# Design review: a minibinder for a PPOX class F420-dependent oxidoreductase

The target is a TIGR03668 family PPOX class F420-dependent oxidoreductase from a Dehalococcoidia bacterium.

Target sequence: MPRDTLTDEETRFVRRARVARLGTASAGGQPNVVPVCFELLDGRIYIGLDSKPKSVAHLRLRRVRNILENPRVSFLVDWYDDDWSRLGYVMITASATLDLQESERGRAIFALRSKYPQYLRLLPDDAPVIRVTPIRVSSWGNTDDDD

Starting binder: NEEDEGLTPEERKEKLIKERLNAIVEDGEYMLKLFKKYDDDYSKKEKIDMVEMYKDFVKNNLDKIKKLL

Predicted starting complex, target first:
């Protein structure tokens, strides 16, 4: 059955990950996939856009231009091991926006700085943030890494 | 290269400890700034969640300081 929320197991799997893959597409459908740092808060995913404060430099990023043209995105966390019984992934079909309330953006930046200490220097208070809201969540393989 | 910036091993250890303590202070100051600026926007749950995130951040940094000792 289609779901728009992560199970507890899927939440733990996603939270343990330090890098995910964000898929975006232009209005014309040209895909783009990039690695991202992220944090999961209350079932939504937040991705900070680092560097130049008060700049419009983020508008030159393909992922940003794609989201502004087409808000539909994919978000993937996976695990590879040569022991294939340990393979797994969580795949999220989602919508994305850069249009966040200031308090929500602040909380996201705080959470990202708490997960990635490098962001204390690299993710300024006024950084743009992408919010990714799940539409459909699925998983495969071993998403329970207690063993 | 353990002689980064010409530091002795003991001086490098002190620098790393200071960096972690400074991170704890900076992260806490940002949380306080958010509480002051956006108090009416956050739910009680969101505020408590931020405090829990800060608690975990502090614990992680203190644990890493202990490993340097």
């Amino acid at each position: 059955m289609p779901r728009d929320t992560l199970t507890d197991e899927e939440t733990r799997f996603v939270r343990r990950a330090r890098v995910a893959r964000l898929g975006t597409a232009s209005a014309g459908g040209q895909p783009n996939v990039v690695p991202v740092c992220f944090e999961l808060l209350d079932g939504r995913i937040y991705i900070g856009l680092d560097s130049k404060p008060k700049s419009v430099a983020h508008l030159r990023l393909r992922r940003v231009r794609n989201i502004l043209e087409n808000p539909r995105v994919s978000f993937l966390v996976d695990w590879y091991d040569d022991d294939w019984s340990r393979l797994g992934y969580v795949m999220i079909t989602a919508s994305a926006t850069l249009d966040l309330q200031e308090s929500e953006r602040g909380r996201a930046i705080f959470a990202l700085r708490s997960k990635y200490p490098q962001y204390l220097r690299l993710l300024p208070d006024d950084a743009p943030v992408i919010r990714v809201t799940p539409i459909r969540v699925s998983s495969w393989g071993n998403t329970d890494d207690d063993d | 290269n353990e002689e980064d910036e010409g530091l002795t091993p003991e001086e490098r250890k002190e620098k790393l400890i200071k960096e972690r303590l400074n991170a704890i202070v900076e992260d806490g100051e940002y949380m306080l700034k958010l509480f002051k600026k956006y108090d009416d926007d956050y739910s009680k749950k969101e505020k408590i969640d931020m405090v829990e995130m800060y608690k975990d951040f502090v614990k992680n940094n203190l644990d890493k300081i202990k490993k340097l000792l």

All structures here are predicted, and every binding outcome is computed from them rather than measured.

## 1. Y42->T

In the Y42->T candidate, the predicted interaction is much weaker than in the starting design, which remains the parent sequence. From a binder loop, Y42 hydrogen-bonds to the backbone of target S103 and packs against target S103 and R107. Threonine only grazes them, probably because it is too short to reach across.

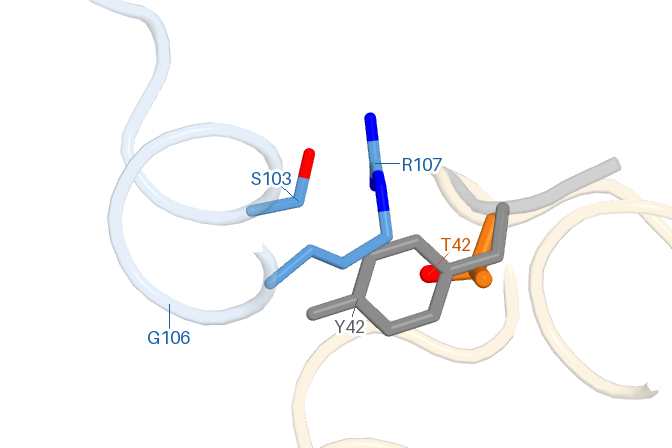
Y42->T near target S103 and R107, with the old side chain gray, the new one orange and target residues blue. The close-ups each come from a single predicted structure, whose polar contacts are dashed; a bond that most other predictions lack is treated as absent in the text.

## 2. K33->Y, L34->Y and Y42->E

If these three changes are introduced, binding is expected to weaken greatly, and the parent sequence stays. No reliable binding position emerges. The candidate replaces two helix 1 residues, K33, which pairs with target D125, and L34, which rests on target G106 and F110. It also removes the loop tyrosine. Losing that ring may be enough, but the effects cannot be separated.

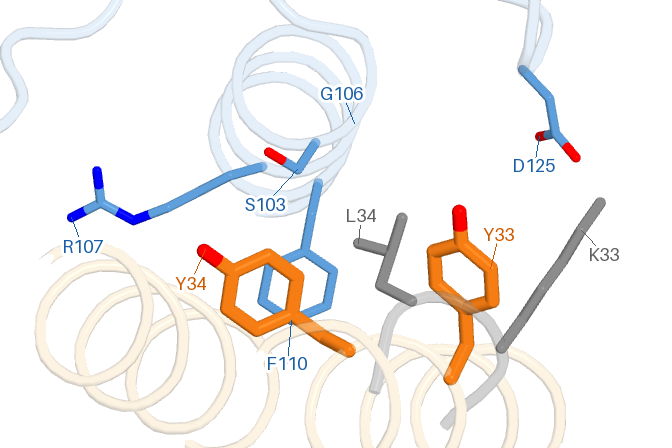
L34->Y and K33->Y overlaid on the parent pose, near target G106, F110 and D125.

## 3. E26->L, D27->L and K45->G

When these changes enter the parent sequence, predicted binding falls sharply, so the candidate is dropped. They remove the salt bridges from binder E26 to target R121 and binder K45 to target D42, and replace the aspartate lying against target F110. Without a trustworthy model of the complex, no single cause can be identified.

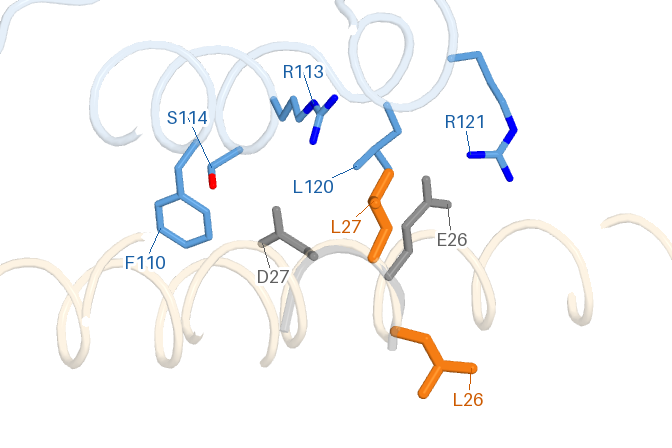
D27->L and E26->L overlaid on the parent pose, near target F110, L120 and R121.

## 4. N22->E

Relative to the parent sequence, N22->E is predicted to bind about the same and is not kept. Neither side chain at this helix 1 position touches the target consistently. Binder F57 picks up a contact with target P117, to no evident benefit.

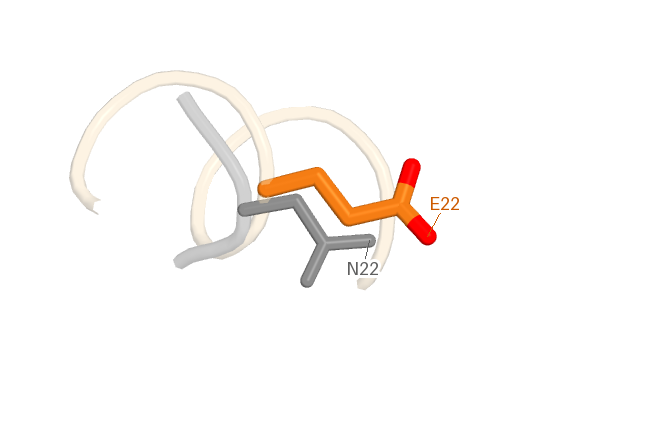
N22->E, with no target residue close enough to draw.

## 5. E46->P

With E46->P, the binder is expected to bind less strongly, and the change is discarded. E46, in helix 2, forms a salt bridge with target R107 while sitting near the like charge of target D42. Proline keeps the packing on R107 but loses the charge pair, which apparently outweighs any relief from repulsion. It may also disturb the helix.

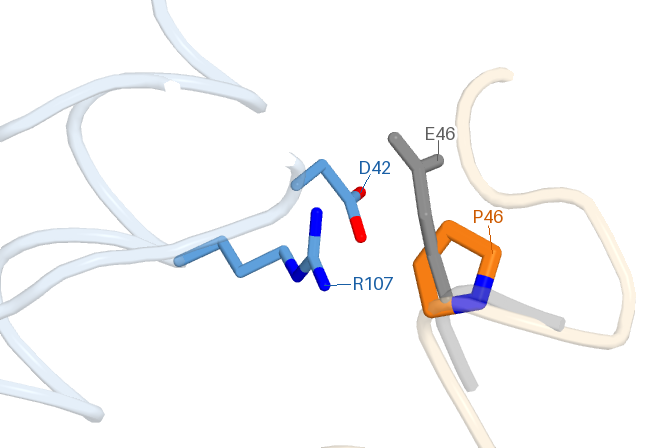
E46->P beside target D42 and R107.

## 6. E2->P

In the E2->P candidate, the modelled interaction is essentially preserved, and the parent sequence stands. This loop position near the binder's N-terminus makes no stable target contact with either residue. Elsewhere, binder Y30 loses its hydrogen bond to target G106 and binder F57 reaches target P117, with no net effect.

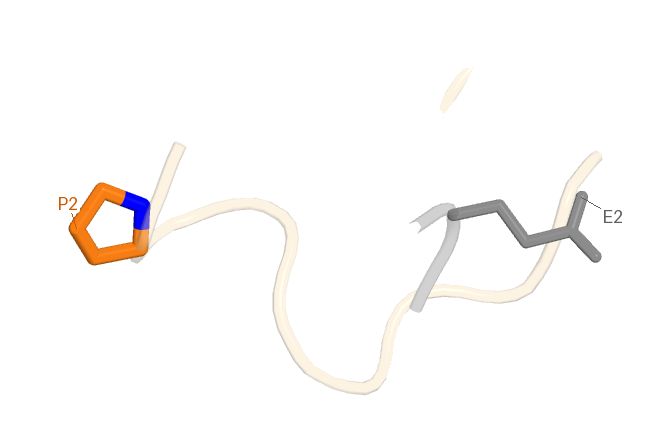
E2->P, with the old binder overlaid on the new pose and no target residue close enough to draw.

## 7. A23->N, K45->G and E52->D

If these changes are introduced, binding is predicted to improve, and this candidate becomes the parent sequence. In helix 1, A23 only brushes target L120, whereas the longer, polar asparagine packs against it and hydrogen-bonds to target R121. In helix 2, G45 gives up the salt bridge to target D42, and position 52 stays off the interface. Binder F57 also gains target P117. The asparagine is a plausible source of the gain, but it is not tested alone.

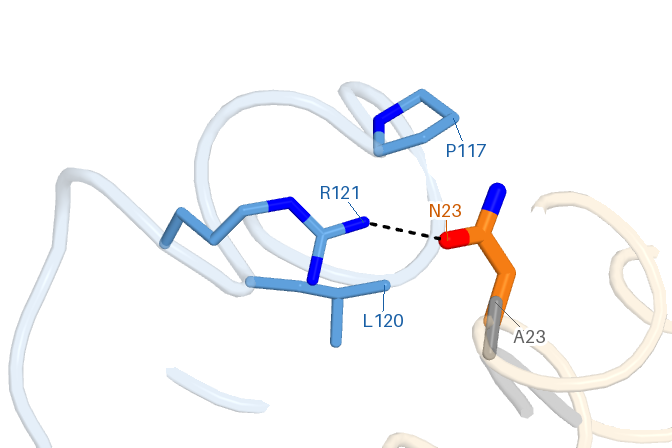
A23->N beside target P117, L120 and R121.

## 8. Y30->V, E46->N and F57->T

When these changes are made, modelled binding is far weaker and no dependable pose is found, so none is retained. Binder Y30 normally packs against target I109, F110 and D125 and hydrogen-bonds to the backbone of target G106. Binder F57 covers target S114 and P117, and binder E46 pairs with target R107. Removing two rings and a charge together probably strips away too much of the interface.

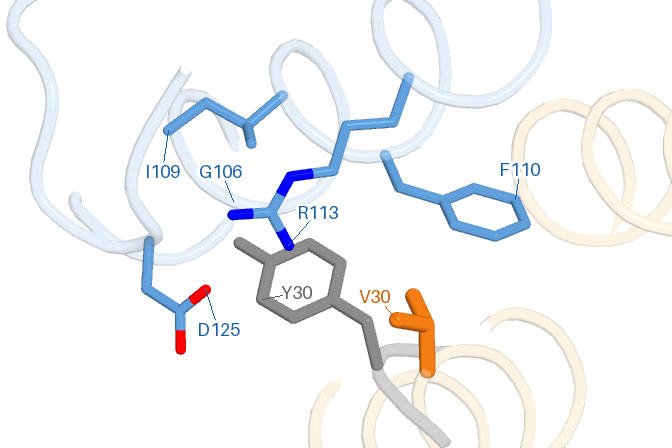
Y30->V overlaid on the parent pose, near target G106, I109, F110 and D125.

## 9. L34->M, Y42->W and E46->W

Relative to the parent sequence, this candidate is predicted to bind far worse and is set aside. Its placement on the target is uncertain. The tryptophans replace the binder's hydrogen-bonding loop tyrosine and its glutamate at target R107, while methionine replaces the leucine on target G106 and F110. Crowding and lost polar contacts are both possible causes.

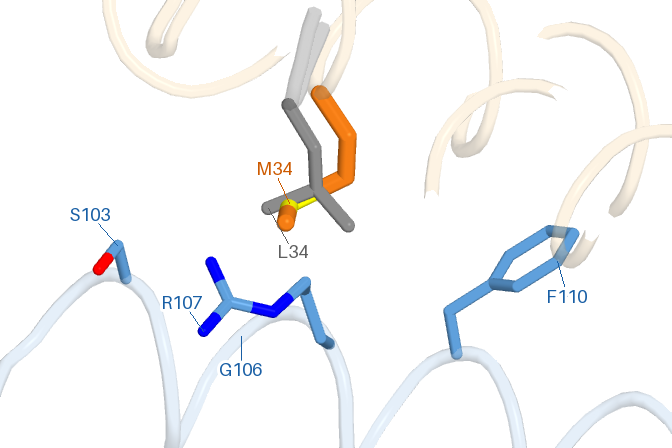
L34->M near target S103, G106, R107 and F110.

## 10. E26->L, D27->E and E46->R

Changed in these three ways, the binder is expected to bind less strongly, so the parent sequence holds. Binder E27 keeps the aspartate's contacts with target F110 and S114, adds a hydrogen bond to the S114 backbone and reaches target R113 and L120. Binder L26 only skims L120. Binder R46 pairs with target D42 but puts a positive charge against target R107.

That reversal may contribute, as may two other losses: binder N23's hydrogen bond to target R121 and binder L34's packing on target F110.

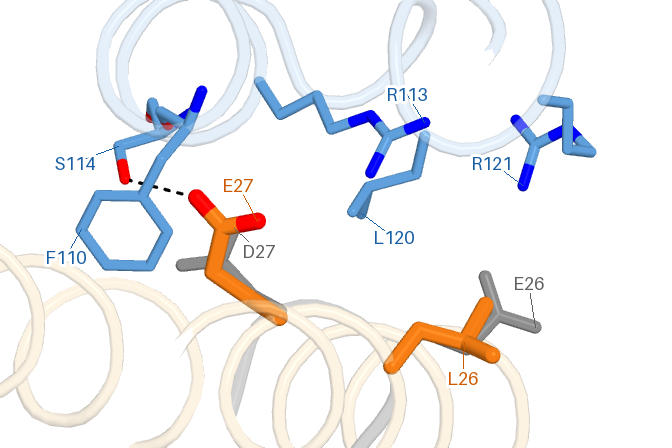
D27->E and E26->L near target F110, R113, S114, L120 and R121.

## 11. F57->V

In the F57->V candidate, the predicted interaction is weakened, and phenylalanine stays. The ring on helix 2 spans target S114 and P117, while valine reaches only S114. The P117 contact has appeared before without helping, so the cost may lie in the smaller packing surface generally.

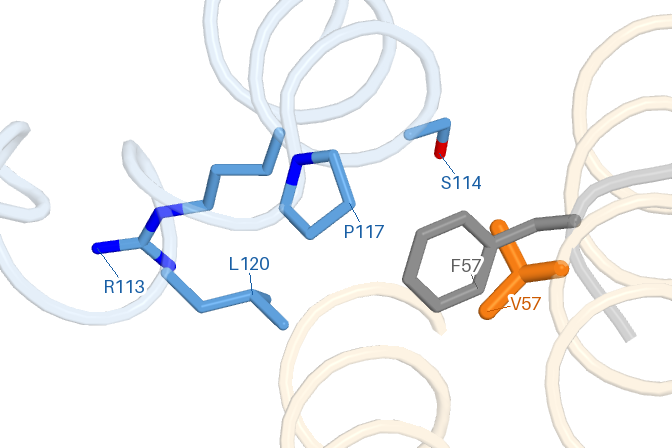
F57->V beside target S114 and P117.

## 12. L34->H

If L34->H is introduced, binding is expected to weaken drastically, and the change is rejected. The candidate has no convincing pose. Leucine lies against target G106 and F110, a nonpolar patch that probably suits a rigid, polar ring poorly. The failed tyrosine and methionine candidates are also consistent with a close fit for leucine, though both carry other changes.

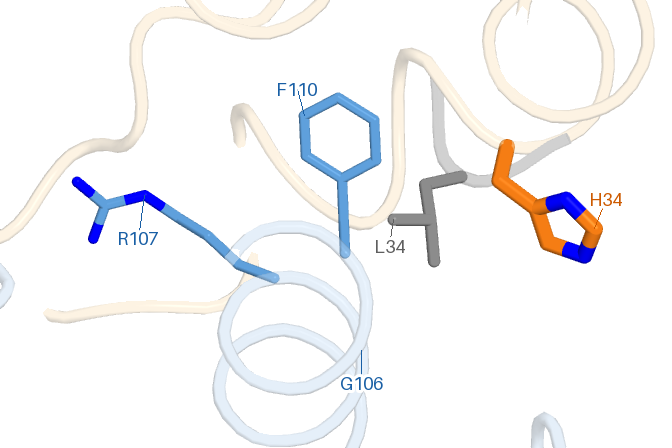
L34->H overlaid on the parent pose, near target G106, R107 and F110.

## 13. M50->F

When M50->F is introduced, predicted binding is greatly weakened, so methionine is retained. From helix 2, M50 packs against target R107 and F110, but with phenylalanine the complex cannot be modelled reliably. Both residues are hydrophobic, which suggests a problem of shape: a flexible chain can fit where a broad ring cannot.

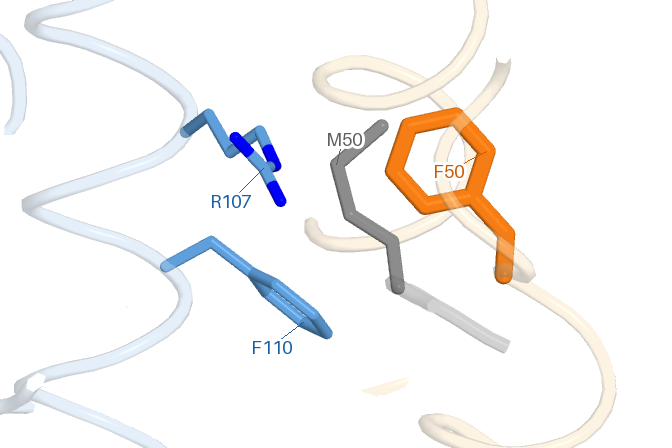
M50->F overlaid on the parent pose, near target R107 and F110.

## 14. D27->L

Relative to the parent sequence, D27->L is predicted to bind better and is carried forward as the new parent. Binder D27 touches target F110 and hydrogen-bonds to target S114. Leucine gives up that bond but packs against target F110, R113, S114 and L120. Covering this partly hydrophobic surface without burying a charge probably explains the gain. The same change is part of unsuccessful candidate 3, so a failed combination says little about each member.

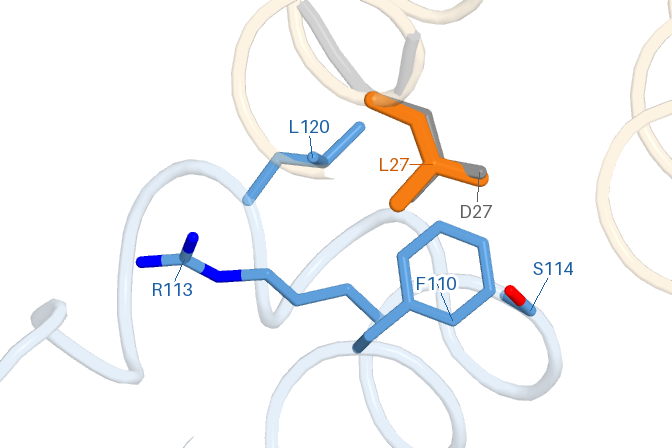
D27->L among target F110, R113, S114 and L120.

## 15. N22->E, E26->L and M53->R

With these changes, the binder is expected to bind about as strongly, and the parent sequence is kept. The salt bridge to target R121 passes from binder position 26 to E22, while L26 packs on target L120. In helix 2, M53 touches target L41, F110 and A111. Arginine keeps only F110 of these and pairs with target E39, though near the like charge of target R15. Gains and losses may cancel.

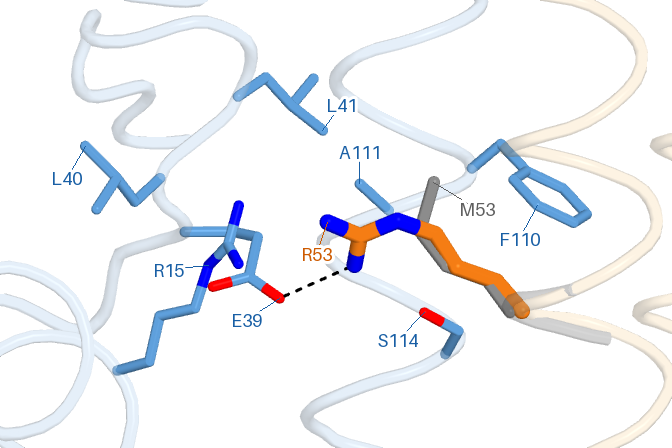
M53->R near target R15, E39, L41, F110 and A111.

## 16. M31->S

In the M31->S candidate, the computed interaction is preserved, and the change is not adopted. Serine still touches target F110 from helix 1, although binder L27 loses contact with target R113. Methionine's length seems unnecessary here.

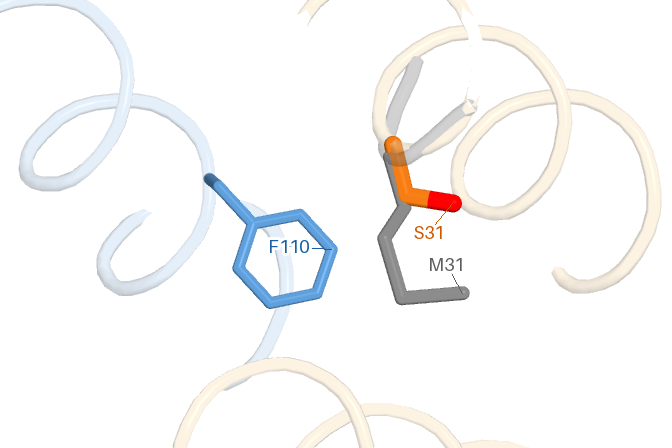
M31->S beside target F110.

## 17. D49->Q

If D49->Q is introduced, predicted binding stays about the same, as does the parent sequence. On helix 2, D49 forms a salt bridge with target R107 but lies near the negative target D42. Neutral glutamine hydrogen-bonds to both, plausibly making up for the lost charge pair while removing the repulsion.

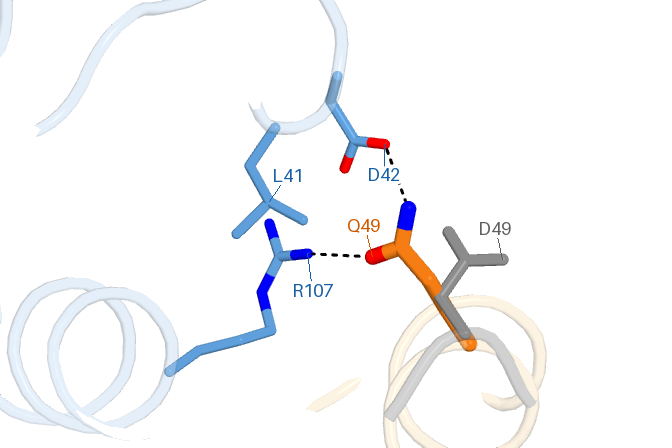
D49->Q beside target D42 and R107.

## 18. M31->V, K33->R and D41->E

When these changes are made, modelled binding is essentially unchanged, and none is carried forward. Binder V31 still touches target F110. Binder R33 keeps the salt bridge to target D125 but approaches the positive target R113, and binder E41 adds a hydrogen bond to target S103. These largely conservative swaps come with lost contacts to target R121, F110 and P117 from binder E26, L34 and F57, at no net cost.

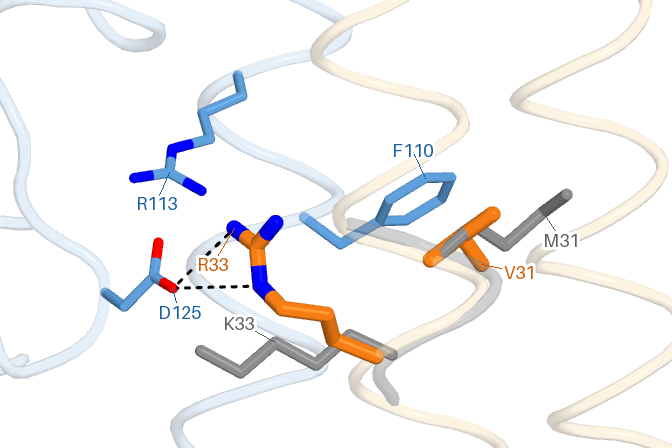
K33->R and M31->V near target F110, R113 and D125.

## 19. K33->T

Relative to the parent sequence, K33->T is predicted to bind about equally, and lysine stays. Threonine loses the salt bridge to target D125 and makes no lasting contact in its place. That charge pair evidently adds little, perhaps because water competes for it.

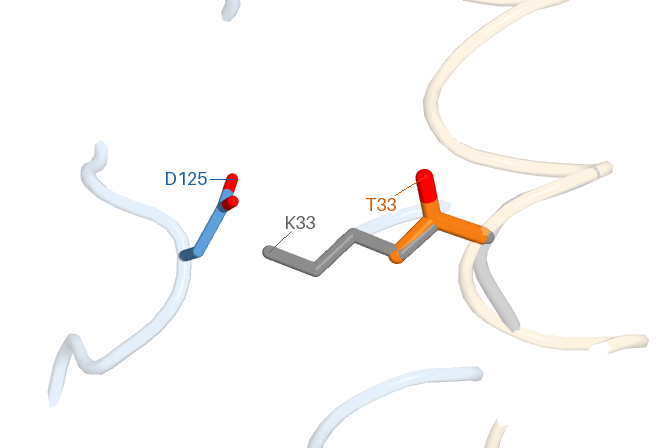
K33->T near target D125.

## Final design and what the target wants

The best design overall is candidate 14, which carries A23->N, D27->L, K45->G and E52->D. It has a confidently modelled interface and is predicted to bind far better than the starting design.

Final binder: NEEDEGLTPEERKEKLIKERLNNIVELGEYMLKLFKKYDDDYSKGEKIDMVDMYKDFVKNNLDKIKKLL

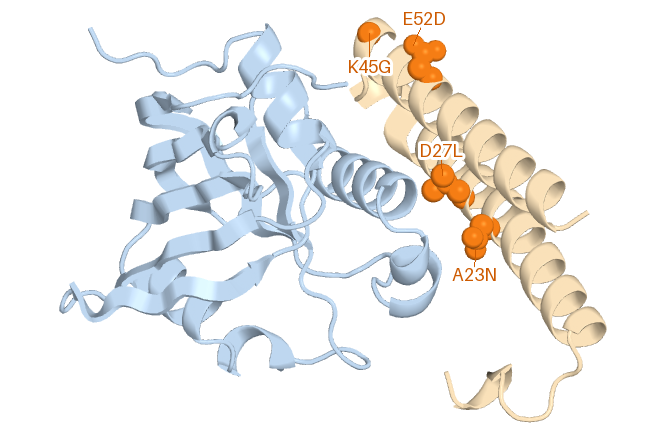
The final complex, with the target pale blue, the binder pale orange and side chains that differ from the start as orange spheres.

The predictions favor closely fitted hydrophobic side chains around target F110: leucine at binder positions 27 and 34 and methionine at 50. They favor aromatic residues on either side, with binder Y42 reaching target S103 and R107, and binder F57 covering target S114 and P117. Binder Y30 and N23 also look worth keeping for their packing and hydrogen bonds, although neither is tested alone.

Among the charges, the predictions favor glutamate at binder position 46, facing target R107, since every candidate that replaces it fares worse. The salt bridges from binder positions 33, 45 and 49 appear dispensable, and position 31 accepts smaller residues.

The changes to avoid, by these predictions, are shortening binder Y42 or F57, placing a ring at binder position 34 or 50, and removing the negative charge at binder position 46.